# Fitting a nanobody to a cyclophilin-like fold

A protein surface that mixes aromatic rings with charged groups asks two things of a binder. The rings need nonpolar partners of the right shape, and any charge taken out of water needs a polar partner in return. The site studied here, on a cyclophilin-like fold protein from Yaniella sp., posed both problems to a 121-residue nanobody (VHH). All structures and outcomes below are model predictions that have not been tested experimentally.

Target sequence: MTVSIVHFTTDTTRVEVTMSENNAATQDFLSKLPMTVTFEDFHGKEKIAFPDERIDATGAPGMAAEIGDFFCYAPWGNFGFFYEPLAFSDDNIRMGRTDNIEGVQALDGQRVRISRAD

Starting nanobody sequence: QVQLVESGGGLVQAGGSLRLSCAASGFTLDNSLVRWYRQAPGKEREWVAAIFVEGGDTYYADSVKGRFTISRDNAKNTVYLQMNSLKPEDTAVYYCNVLVLAPTGKIYQYWGQGTQVTVSA

Folding the sequences together gives this model.
């Protein structure tokens, strides 16, 4: 199974995300790279972004969230990172994860370039 | 013509209540994320509350949780922010922000003009 590495890059930081999940949302997200988005903090629990074009997560399985999960919110096709564990939801689709929580927090309010490492 | 019209701001004593409205015209809110932000003088704009209109899921900033309630009236194409137990710290210009998910998959963003809320001690 091939695992893609994706970089979230600003002027001051680079966050490496391992795209560990093989599902429809992950495949569609990767197919739309590179992209540039702005991340915003959502009540201190999530760092989220809204792309110009939604991610199609049709058929992808839900999850119980863990800190550092990179997820798609299926109803909207936007994506982000979780700062805290959350109970299972069919609407939250894991695509990957990162251990660099400080880097994720530094993305707030910045224009972030998202690209494959390959 | 797309418009967002906020209303319901004003002057109120601490402990009082106000209800803000965000009425949309030129599009329907049914596939929208509606958010309230506020900005006090000399401070950065901060998020207050959000609702995904179709599903009705709501979210609140910790500073307003239990005091503010966001709700929708789809027949009137309007979202409300009920603000109870108001404190002087709630004084700010309140802005309605709407993200619309179009059938094409495109996501559009609109801001209202803002409405002033002043809470006297």
């Amino acid at each position: 199974m091939t695992v893609s590495i994706v970089h979230f890059t600003t002027d001051t930081t680079r966050v490496e995300v391992t795209m560990s999940e093989n599902n429809a949302a992950t495949q569609d997200f990767l197919s739309k790279l590179p992209m540039t988005v702005t991340f915003e903090d959502f009540h201190g629990k999530e760092k989220i972004a809204f792309p110009d074009e939604r991610i199609d997560a049709t058929g992808a399985p839900g999850m119980a969230a863990e800190i550092g999960d990179f997820f798609c919110y299926a109803p909207w096709g936007n994506f982000g990172f979780f700062y805290e564990p959350l109970a299972f939801s069919d609407d939250n689709i894991r695509m990957g994860r990162t251990d660099n929580i400080e880097g994720v927090q530094a993305l707030d309010g910045q224009r972030v370039r998202i690209s494959r490492a390959d | 013509q797309v418009q967002l019209v906020e209303s319901g701001g004003g002057l109120v004593q601490a402990g009082g209540s106000l209800r803000l409205s965000c009425a949309a015209s030129g599009f329907t809110l049914d596939n929208s994320l509606v958010r309230w932000y506020r900005q006090a003088p000399g401070k950065e704009r901060e998020w207050v509350a959000a609702i995904f209109v179709e599903g009705g899921d709501t979210y609140y900033a910790d500073s307003v949780k239990g005091r503010f309630t966001i709700s929708r009236d789809n027949a009137k194409n309007t979202v409300y922010l009920q603000m109870n137990s108001l404190k002087p710290e709630d004084t700010a210009v309140y802005y309605c922000n709407v993200l619309v998910l179009a059938p094409t998959g495109k996501i559009y963003q609109y801001w209202g003009q803002g409405t002033q809320v002043t809470v006297s001690a």

Numbering runs sequentially along each chain and follows no antibody scheme. On the target, strands supplied E40, F42, I48 and Y73, while loops supplied H43, the stretch from F50 to R54, P75 and W76. The nanobody met this surface with all three CDR loops and some framework residues, including Y37, hydrogen-bonded to target E40, and W47, resting against target F42 and H43.

A script chose the substitutions, all in the nanobody. Each variant was built on and compared with the reference, meaning the best design up to that point, which was initially the starting sequence.

## L33D

The nanobody's L33, in CDR1, lay against the rings of target F50 and W76. Replacing it with aspartate brought a predicted loss, and the model could no longer place the nanobody reliably. A short, charged side chain probably covers those rings poorly and is costly to pull out of water.

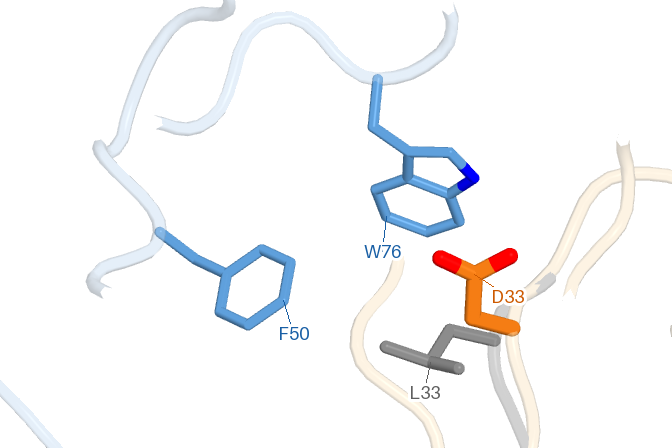
L33D overlaid on the reference pose beside target F50 and W76, with the old side chain in gray, the new one in orange and target residues in blue. Dashes in these pictures mark polar contacts in a single prediction; the text follows the consensus of the predictions, so the two can differ.

## N31D, S32D, F52L and L101M

N31 and S32 in CDR1 only grazed target W76. F52 in CDR2 sat against target Y73 and W76, and L101 in CDR3 against target R54 and W76. The variant ranked worse, with no dependable binding geometry. Adding two acids and removing a ring near the tryptophan may both have hurt, but the effects could not be separated.

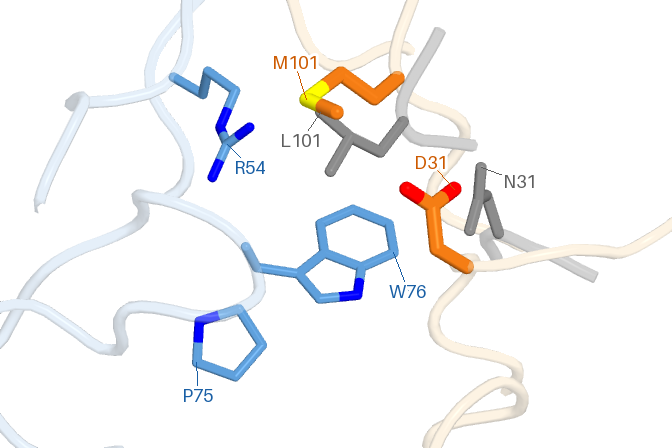
L101M and N31D superimposed on the reference pose, with target R54, P75 and W76.

## G105F

G105 in CDR3 made a backbone-to-backbone hydrogen bond with target R54. Phenylalanine here was computed to be unfavorable and left the docking uncertain. Glycine allows backbone angles and close approaches that other residues resist, and this pairing may depend on that freedom.

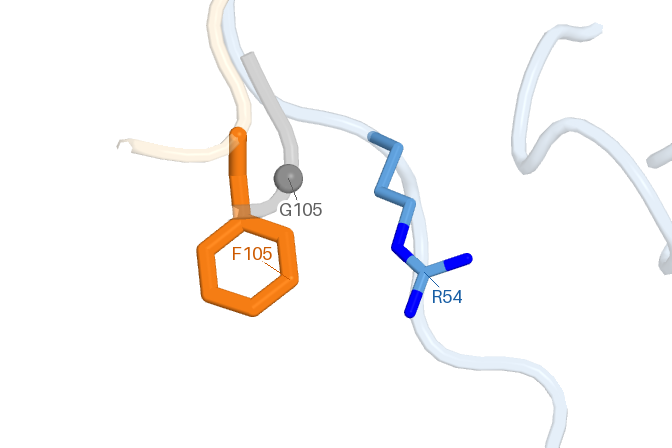
G105F near target R54.

## S32W, L33P, R35N and F52Y

In CDR1, S32 brushed target W76, L33 covered target F50 and W76, and R35 formed a salt bridge with target E40. F52 met target Y73 and W76. By the model, this variant was less likely to bind, and no clear complex emerged. Asparagine cannot supply the bridge's positive charge and proline restricts the backbone, so there was more than one plausible cause.

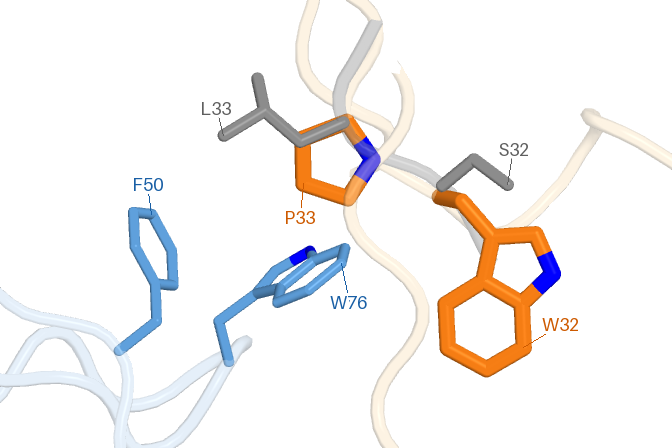
S32W and L33P placed on the reference pose, with target F50 and W76.

## L33Y and I107L

L33 contacted target F50 and W76. I107 in CDR3 leaned on the same tryptophan while its backbone hydrogen-bonded to that of target D52. The pair was predicted to be damaging, and the binding mode became unclear. Tyrosine adds bulk and a hydroxyl, while leucine moves isoleucine's branch away from the backbone; either might have disturbed the fit.

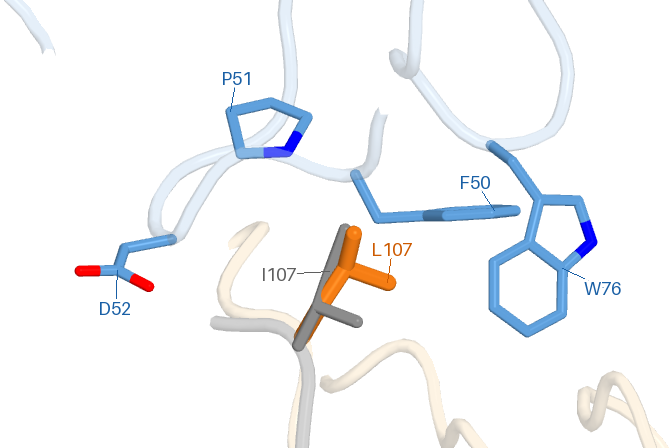
I107L among target F50, P51, D52 and W76.

## S32T and Y59N

S32 was at the fringe of target W76, whereas Y59 in CDR2 rested on target F42. The result was a predicted loss, without a trustworthy structure for the complex. Giving up the tyrosine ring seems the likelier cause, since asparagine offers little surface to a phenylalanine, though neither substitution was tested alone.

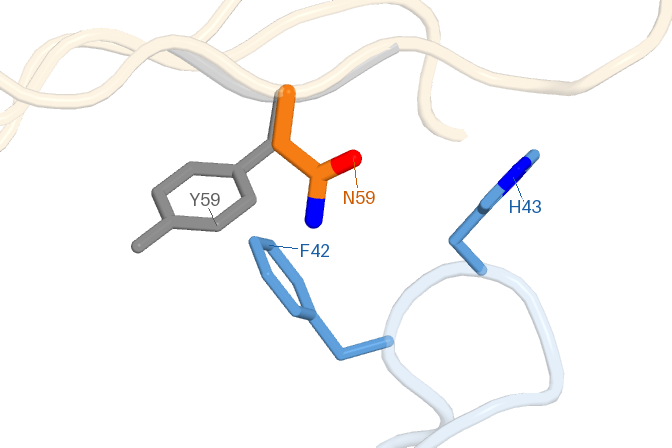
Y59N overlaid on the reference pose, with target F42 and H43.

## L33M, R35Y, L101Y and G105Q

L33 and L101 both touched target W76, with L33 also reaching target F50 and L101 target R54. R35 paired with target E40, and G105 with the backbone of target R54. This combination ranked worse and could not be docked with confidence. Losing the charge pair and the glycine together may have undermined separate parts of the interface.

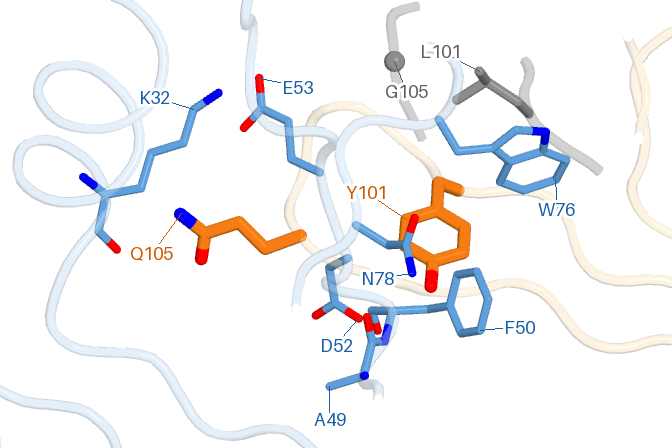
G105Q and L101Y superimposed on the reference pose, with target K32, A49, F50, D52, E53, W76 and N78.

## N31L, F52W, L101W and I107N

All four original residues bordered target W76, N31 only faintly. F52 also met target Y73, L101 met target R54, and I107 bonded to the backbone of target D52. The changes were computed to be unfavorable, leaving the nanobody's position unresolved. Two new tryptophans could have crowded the site, and asparagine took away a nonpolar partner for the target's ring.

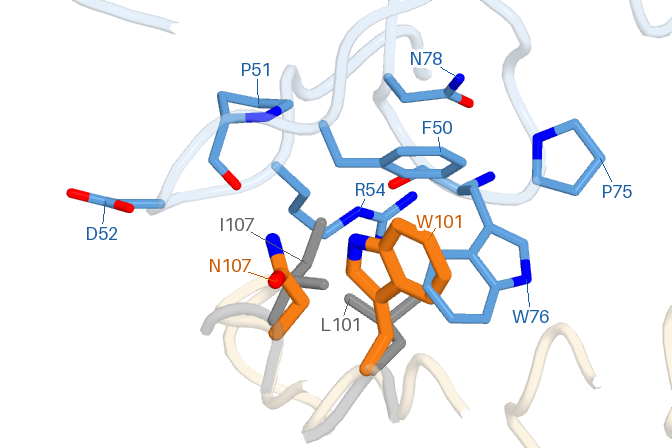
L101W and I107N placed on the reference pose, with target F50, P51, D52, R54, P75, W76 and N78.

## S32K, L99Y, G105I and I107T

L99 in CDR3 lay against target F50 and W76, a tryptophan that I107 also contacted and S32 skimmed. G105 and I107 made backbone bonds to target R54 and D52, respectively. The model judged the variant less likely to bind and settled on no reliable arrangement. Altering both backbone-bonding positions may have been responsible, so little could be concluded about tyrosine at 99.

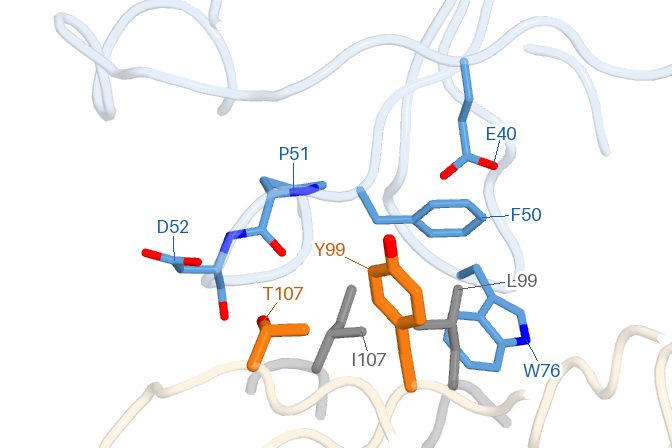
L99Y and I107T overlaid on the reference pose, with target E40, F50, P51, D52 and W76.

## L33F, R35H, L101F and I107F

L33, L101 and I107 formed an aliphatic rim around target W76, and R35 reached target E40. Three phenylalanines and a histidine in their place gave a predicted loss and an ill-defined complex. Histidine is shorter than arginine and mostly neutral, so it probably could not keep the salt bridge. That could have masked the effect of any one new ring.

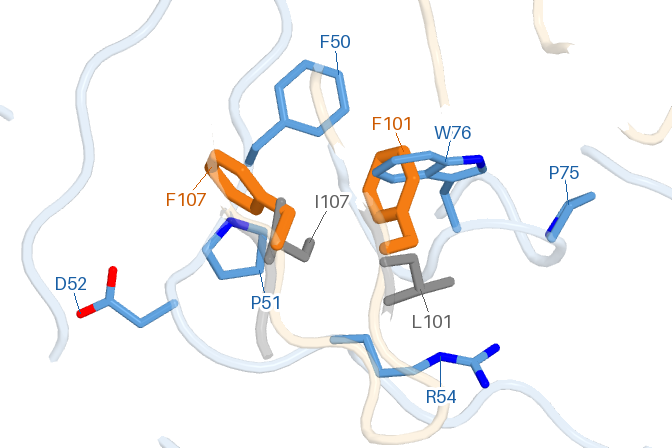
I107F and L101F superimposed on the reference pose, with target F50, P51, D52, R54, P75 and W76.

## F52Y and L99F

F52 sat against target Y73 and W76, and L99 against target F50 and W76. This variant ranked better and became the reference, carrying both substitutions forward.

Each new residue kept its predecessor's partners. Elsewhere, the nanobody's Y59 gained contact with target H43, and its I107 with target R54. A broader ring at 99 may have seated the nanobody more snugly, although the hydroxyl added at 52 could also have contributed.

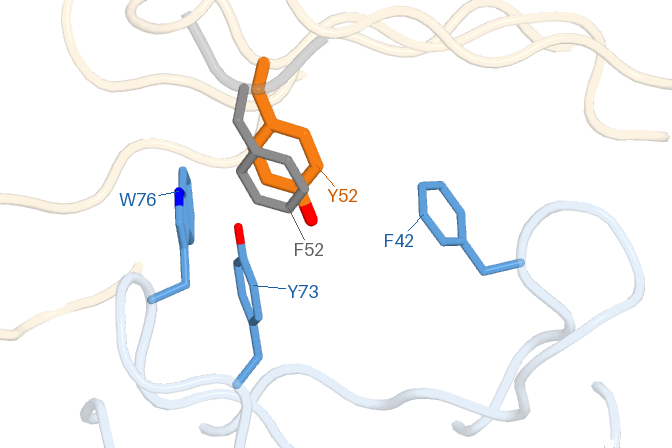
F52Y with target F42, Y73 and W76.

## L33F, Y52F, E54R and K106Y

L33 touched target F50 and W76, and Y52 touched target Y73 and W76. The nanobody's E54, in CDR2, had no lasting partner, while K106 in CDR3 just reached target D52. The predicted gain was large, and all four substitutions passed into the new reference.

F33 and the restored F52 kept the earlier contacts, and both also reached target F42. Y106 lay against target E53, while the nanobody's new R54 still had no stable contact. Fuller coverage of the aromatic patch is an appealing explanation, but no single change could be credited. L33F had also appeared in a variant that ranked worse, so its surroundings evidently mattered.

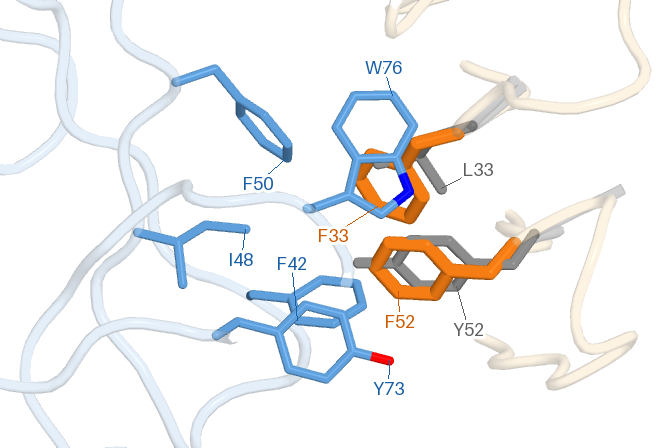
L33F and Y52F with target F42, I48, F50, Y73 and W76.

## R35Y

R35 supplied the salt bridge to target E40. Tyrosine alone at this position was predicted to be severely damaging, and the model lost any firm placement of the nanobody. Even with aromatic residues nearby, a ring apparently could not stand in for the charge pair. This agreed with the earlier variants carrying asparagine, tyrosine or histidine here.

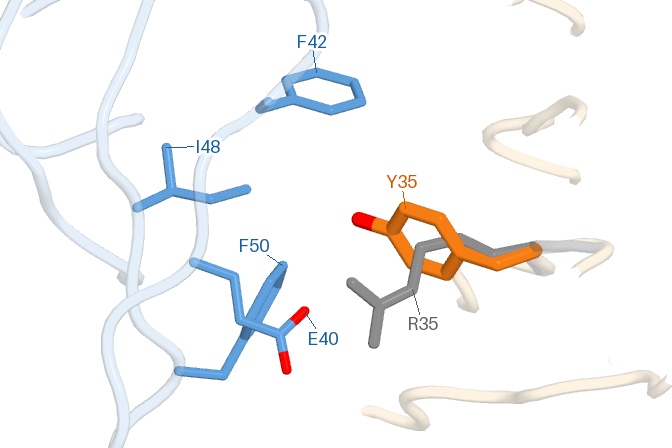
R35Y placed on the reference pose, with target E40, F42, I48 and F50.

## N31W, S32A, Y59P and Y106M

N31 and S32 remained marginal neighbors of target W76. Y59 rested on target F42 and H43, and Y106 on target E53. The variant ranked far worse, with its orientation on the target in doubt. Two contacting rings disappeared at once, and proline may have distorted the backbone at 59, though the CDR1 changes could not be excluded.

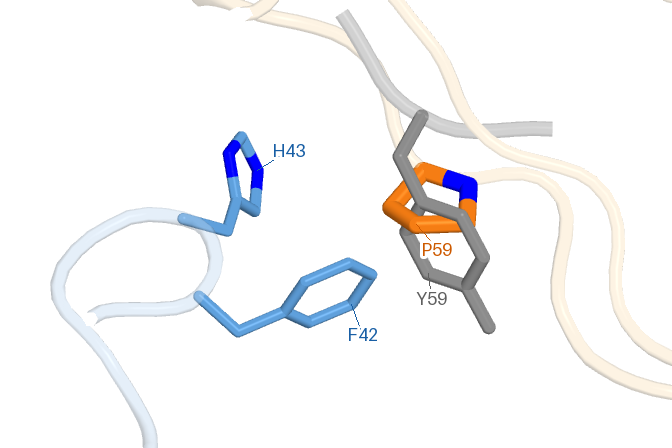
Y59P beside target F42 and H43.

## F33Y and F99L

F33 spanned target F42, F50 and W76, and F99 shared the latter two. Adding a hydroxyl at 33 and returning to leucine at 99 was computed to be strongly unfavorable.

Both positions kept their partners, but the nanobody's Y37 lost its hydrogen bond to target E40, and its I107 lost contact with target R54. That last contact had first appeared in the variant that introduced F99, hinting that this ring helps position CDR3. A hydroxyl among nonpolar rings may have added to the cost.

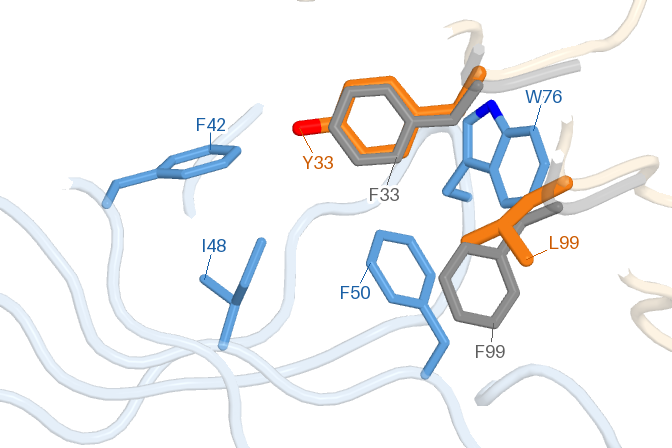
F33Y and F99L with target F42, I48, F50 and W76.

## P103E

P103 in CDR3 had no persistent contact with the target. Glutamate was predicted to be advantageous, and this variant became the reference. E103 found no steady partner either, so the contacts did not explain the gain. A change in loop flexibility or overall charge was possible.

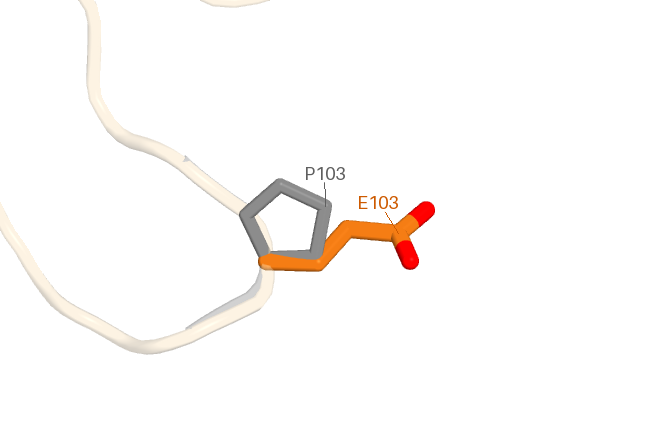
P103E, with no target residue near enough to be drawn.

## I107T

By this stage I107 nestled among target F50, P51, R54 and W76, with its backbone bonded to target D52. Threonine made binding much less likely by the model, which gave no credible docking. It branches at the same carbon as isoleucine but is smaller and polar, so lost nonpolar surface was the probable cause. Earlier variants with leucine or phenylalanine here suggested that shape might matter too, though they carried other changes.

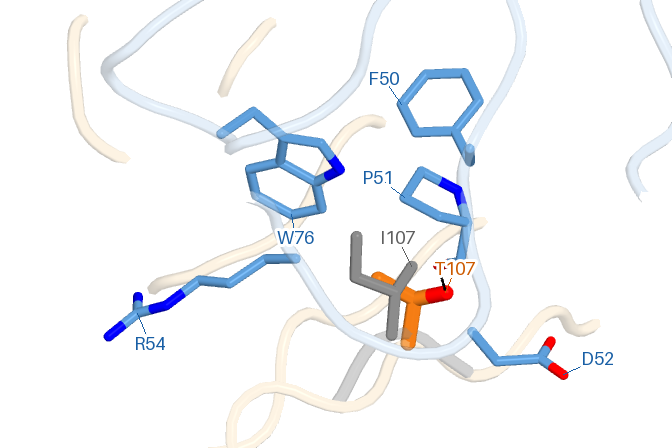
I107T among target F50, P51, D52, R54 and W76.

## N31I and Y106R

N31 grazed target W76, and Y106 lay along target E53. Together the substitutions produced a predicted loss. I31 stayed just as peripheral, while R106 only brushed target D52 and E53. Arginine might seem a natural match for two acids, but like the original lysine it engaged them only lightly, and tyrosine's flat face may simply fit better.

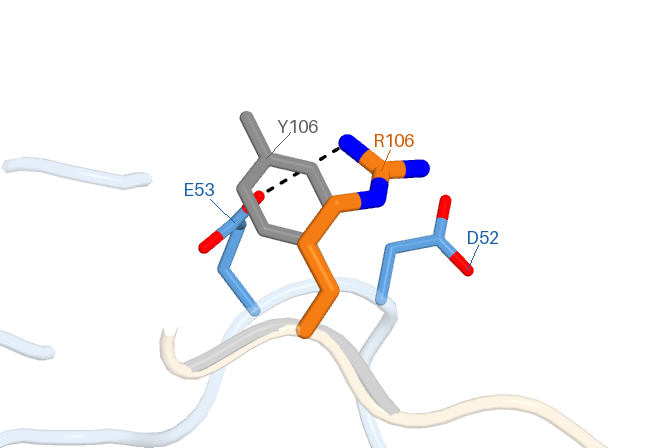
Y106R near target D52 and E53.

## N31K and V100P

N31 and the CDR3 residue V100 each made only glancing contact with target W76. The variant ranked far worse and yielded no convincing complex. Such light contacts did not account for so large a drop. Proline may have bent the backbone between the nanobody's F99 and L101, although the lysine's share was unknown.

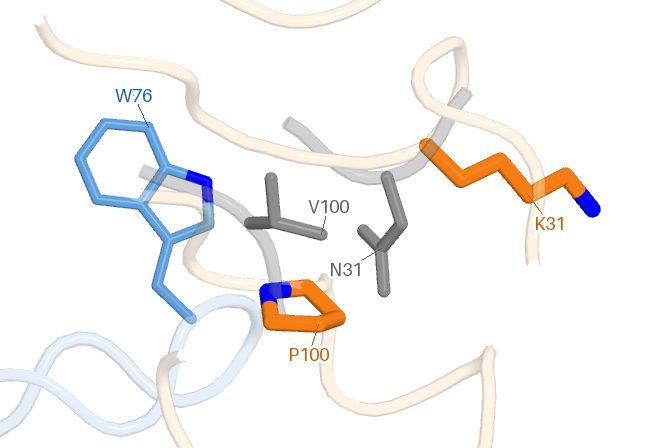
V100P and N31K near target W76.

## The final design

The best design overall was the reference established by P103E. It ranked far better than the start, and its interface was predicted with confidence. It carried L33F, E54R, L99F, P103E and K106Y, with position 52 back at its original phenylalanine.

Final nanobody sequence: QVQLVESGGGLVQAGGSLRLSCAASGFTLDNSFVRWYRQAPGKEREWVAAIFVRGGDTYYADSVKGRFTISRDNAKNTVYLQMNSLKPEDTAVYYCNVFVLAETGYIYQYWGQGTQVTVSA

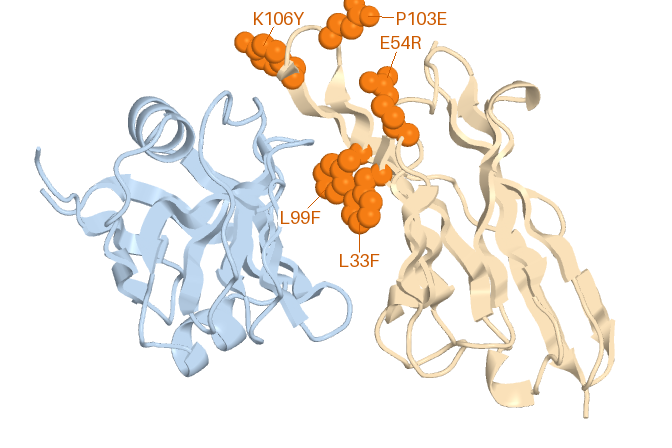
The whole final complex, with the target in pale blue, the nanobody in pale orange and side chains that differ from the start as orange spheres.

## What this target wants from a binder

The predictions favor close nonpolar coverage of target F42, F50, Y73 and W76. The best design provided it with phenylalanines at nanobody positions 33, 52 and 99, supported by L101, while its Y59 and W47 covered the area around target H43. Those phenylalanines were only tested alongside other changes, so the evidence supports the combination more than any one ring.

The predictions also favor a positive partner for target E40, supplied by the nanobody's R35 and backed by a hydrogen bond from Y37. Along the target loop from F50 to R54, they favor glycine at nanobody position 105 and isoleucine at 107, both bonding through the backbone, with tyrosine at 106 a likely asset. Glutamate at 103 was preferred to proline for reasons the contacts left open.

The clearest things to avoid, by the model, are an acid at nanobody position 33, loss of the arginine at 35, bulk at 105 and a small polar residue at 107. New prolines at 33, 59 and 100 appeared only in variants that ranked worse, though always with other substitutions.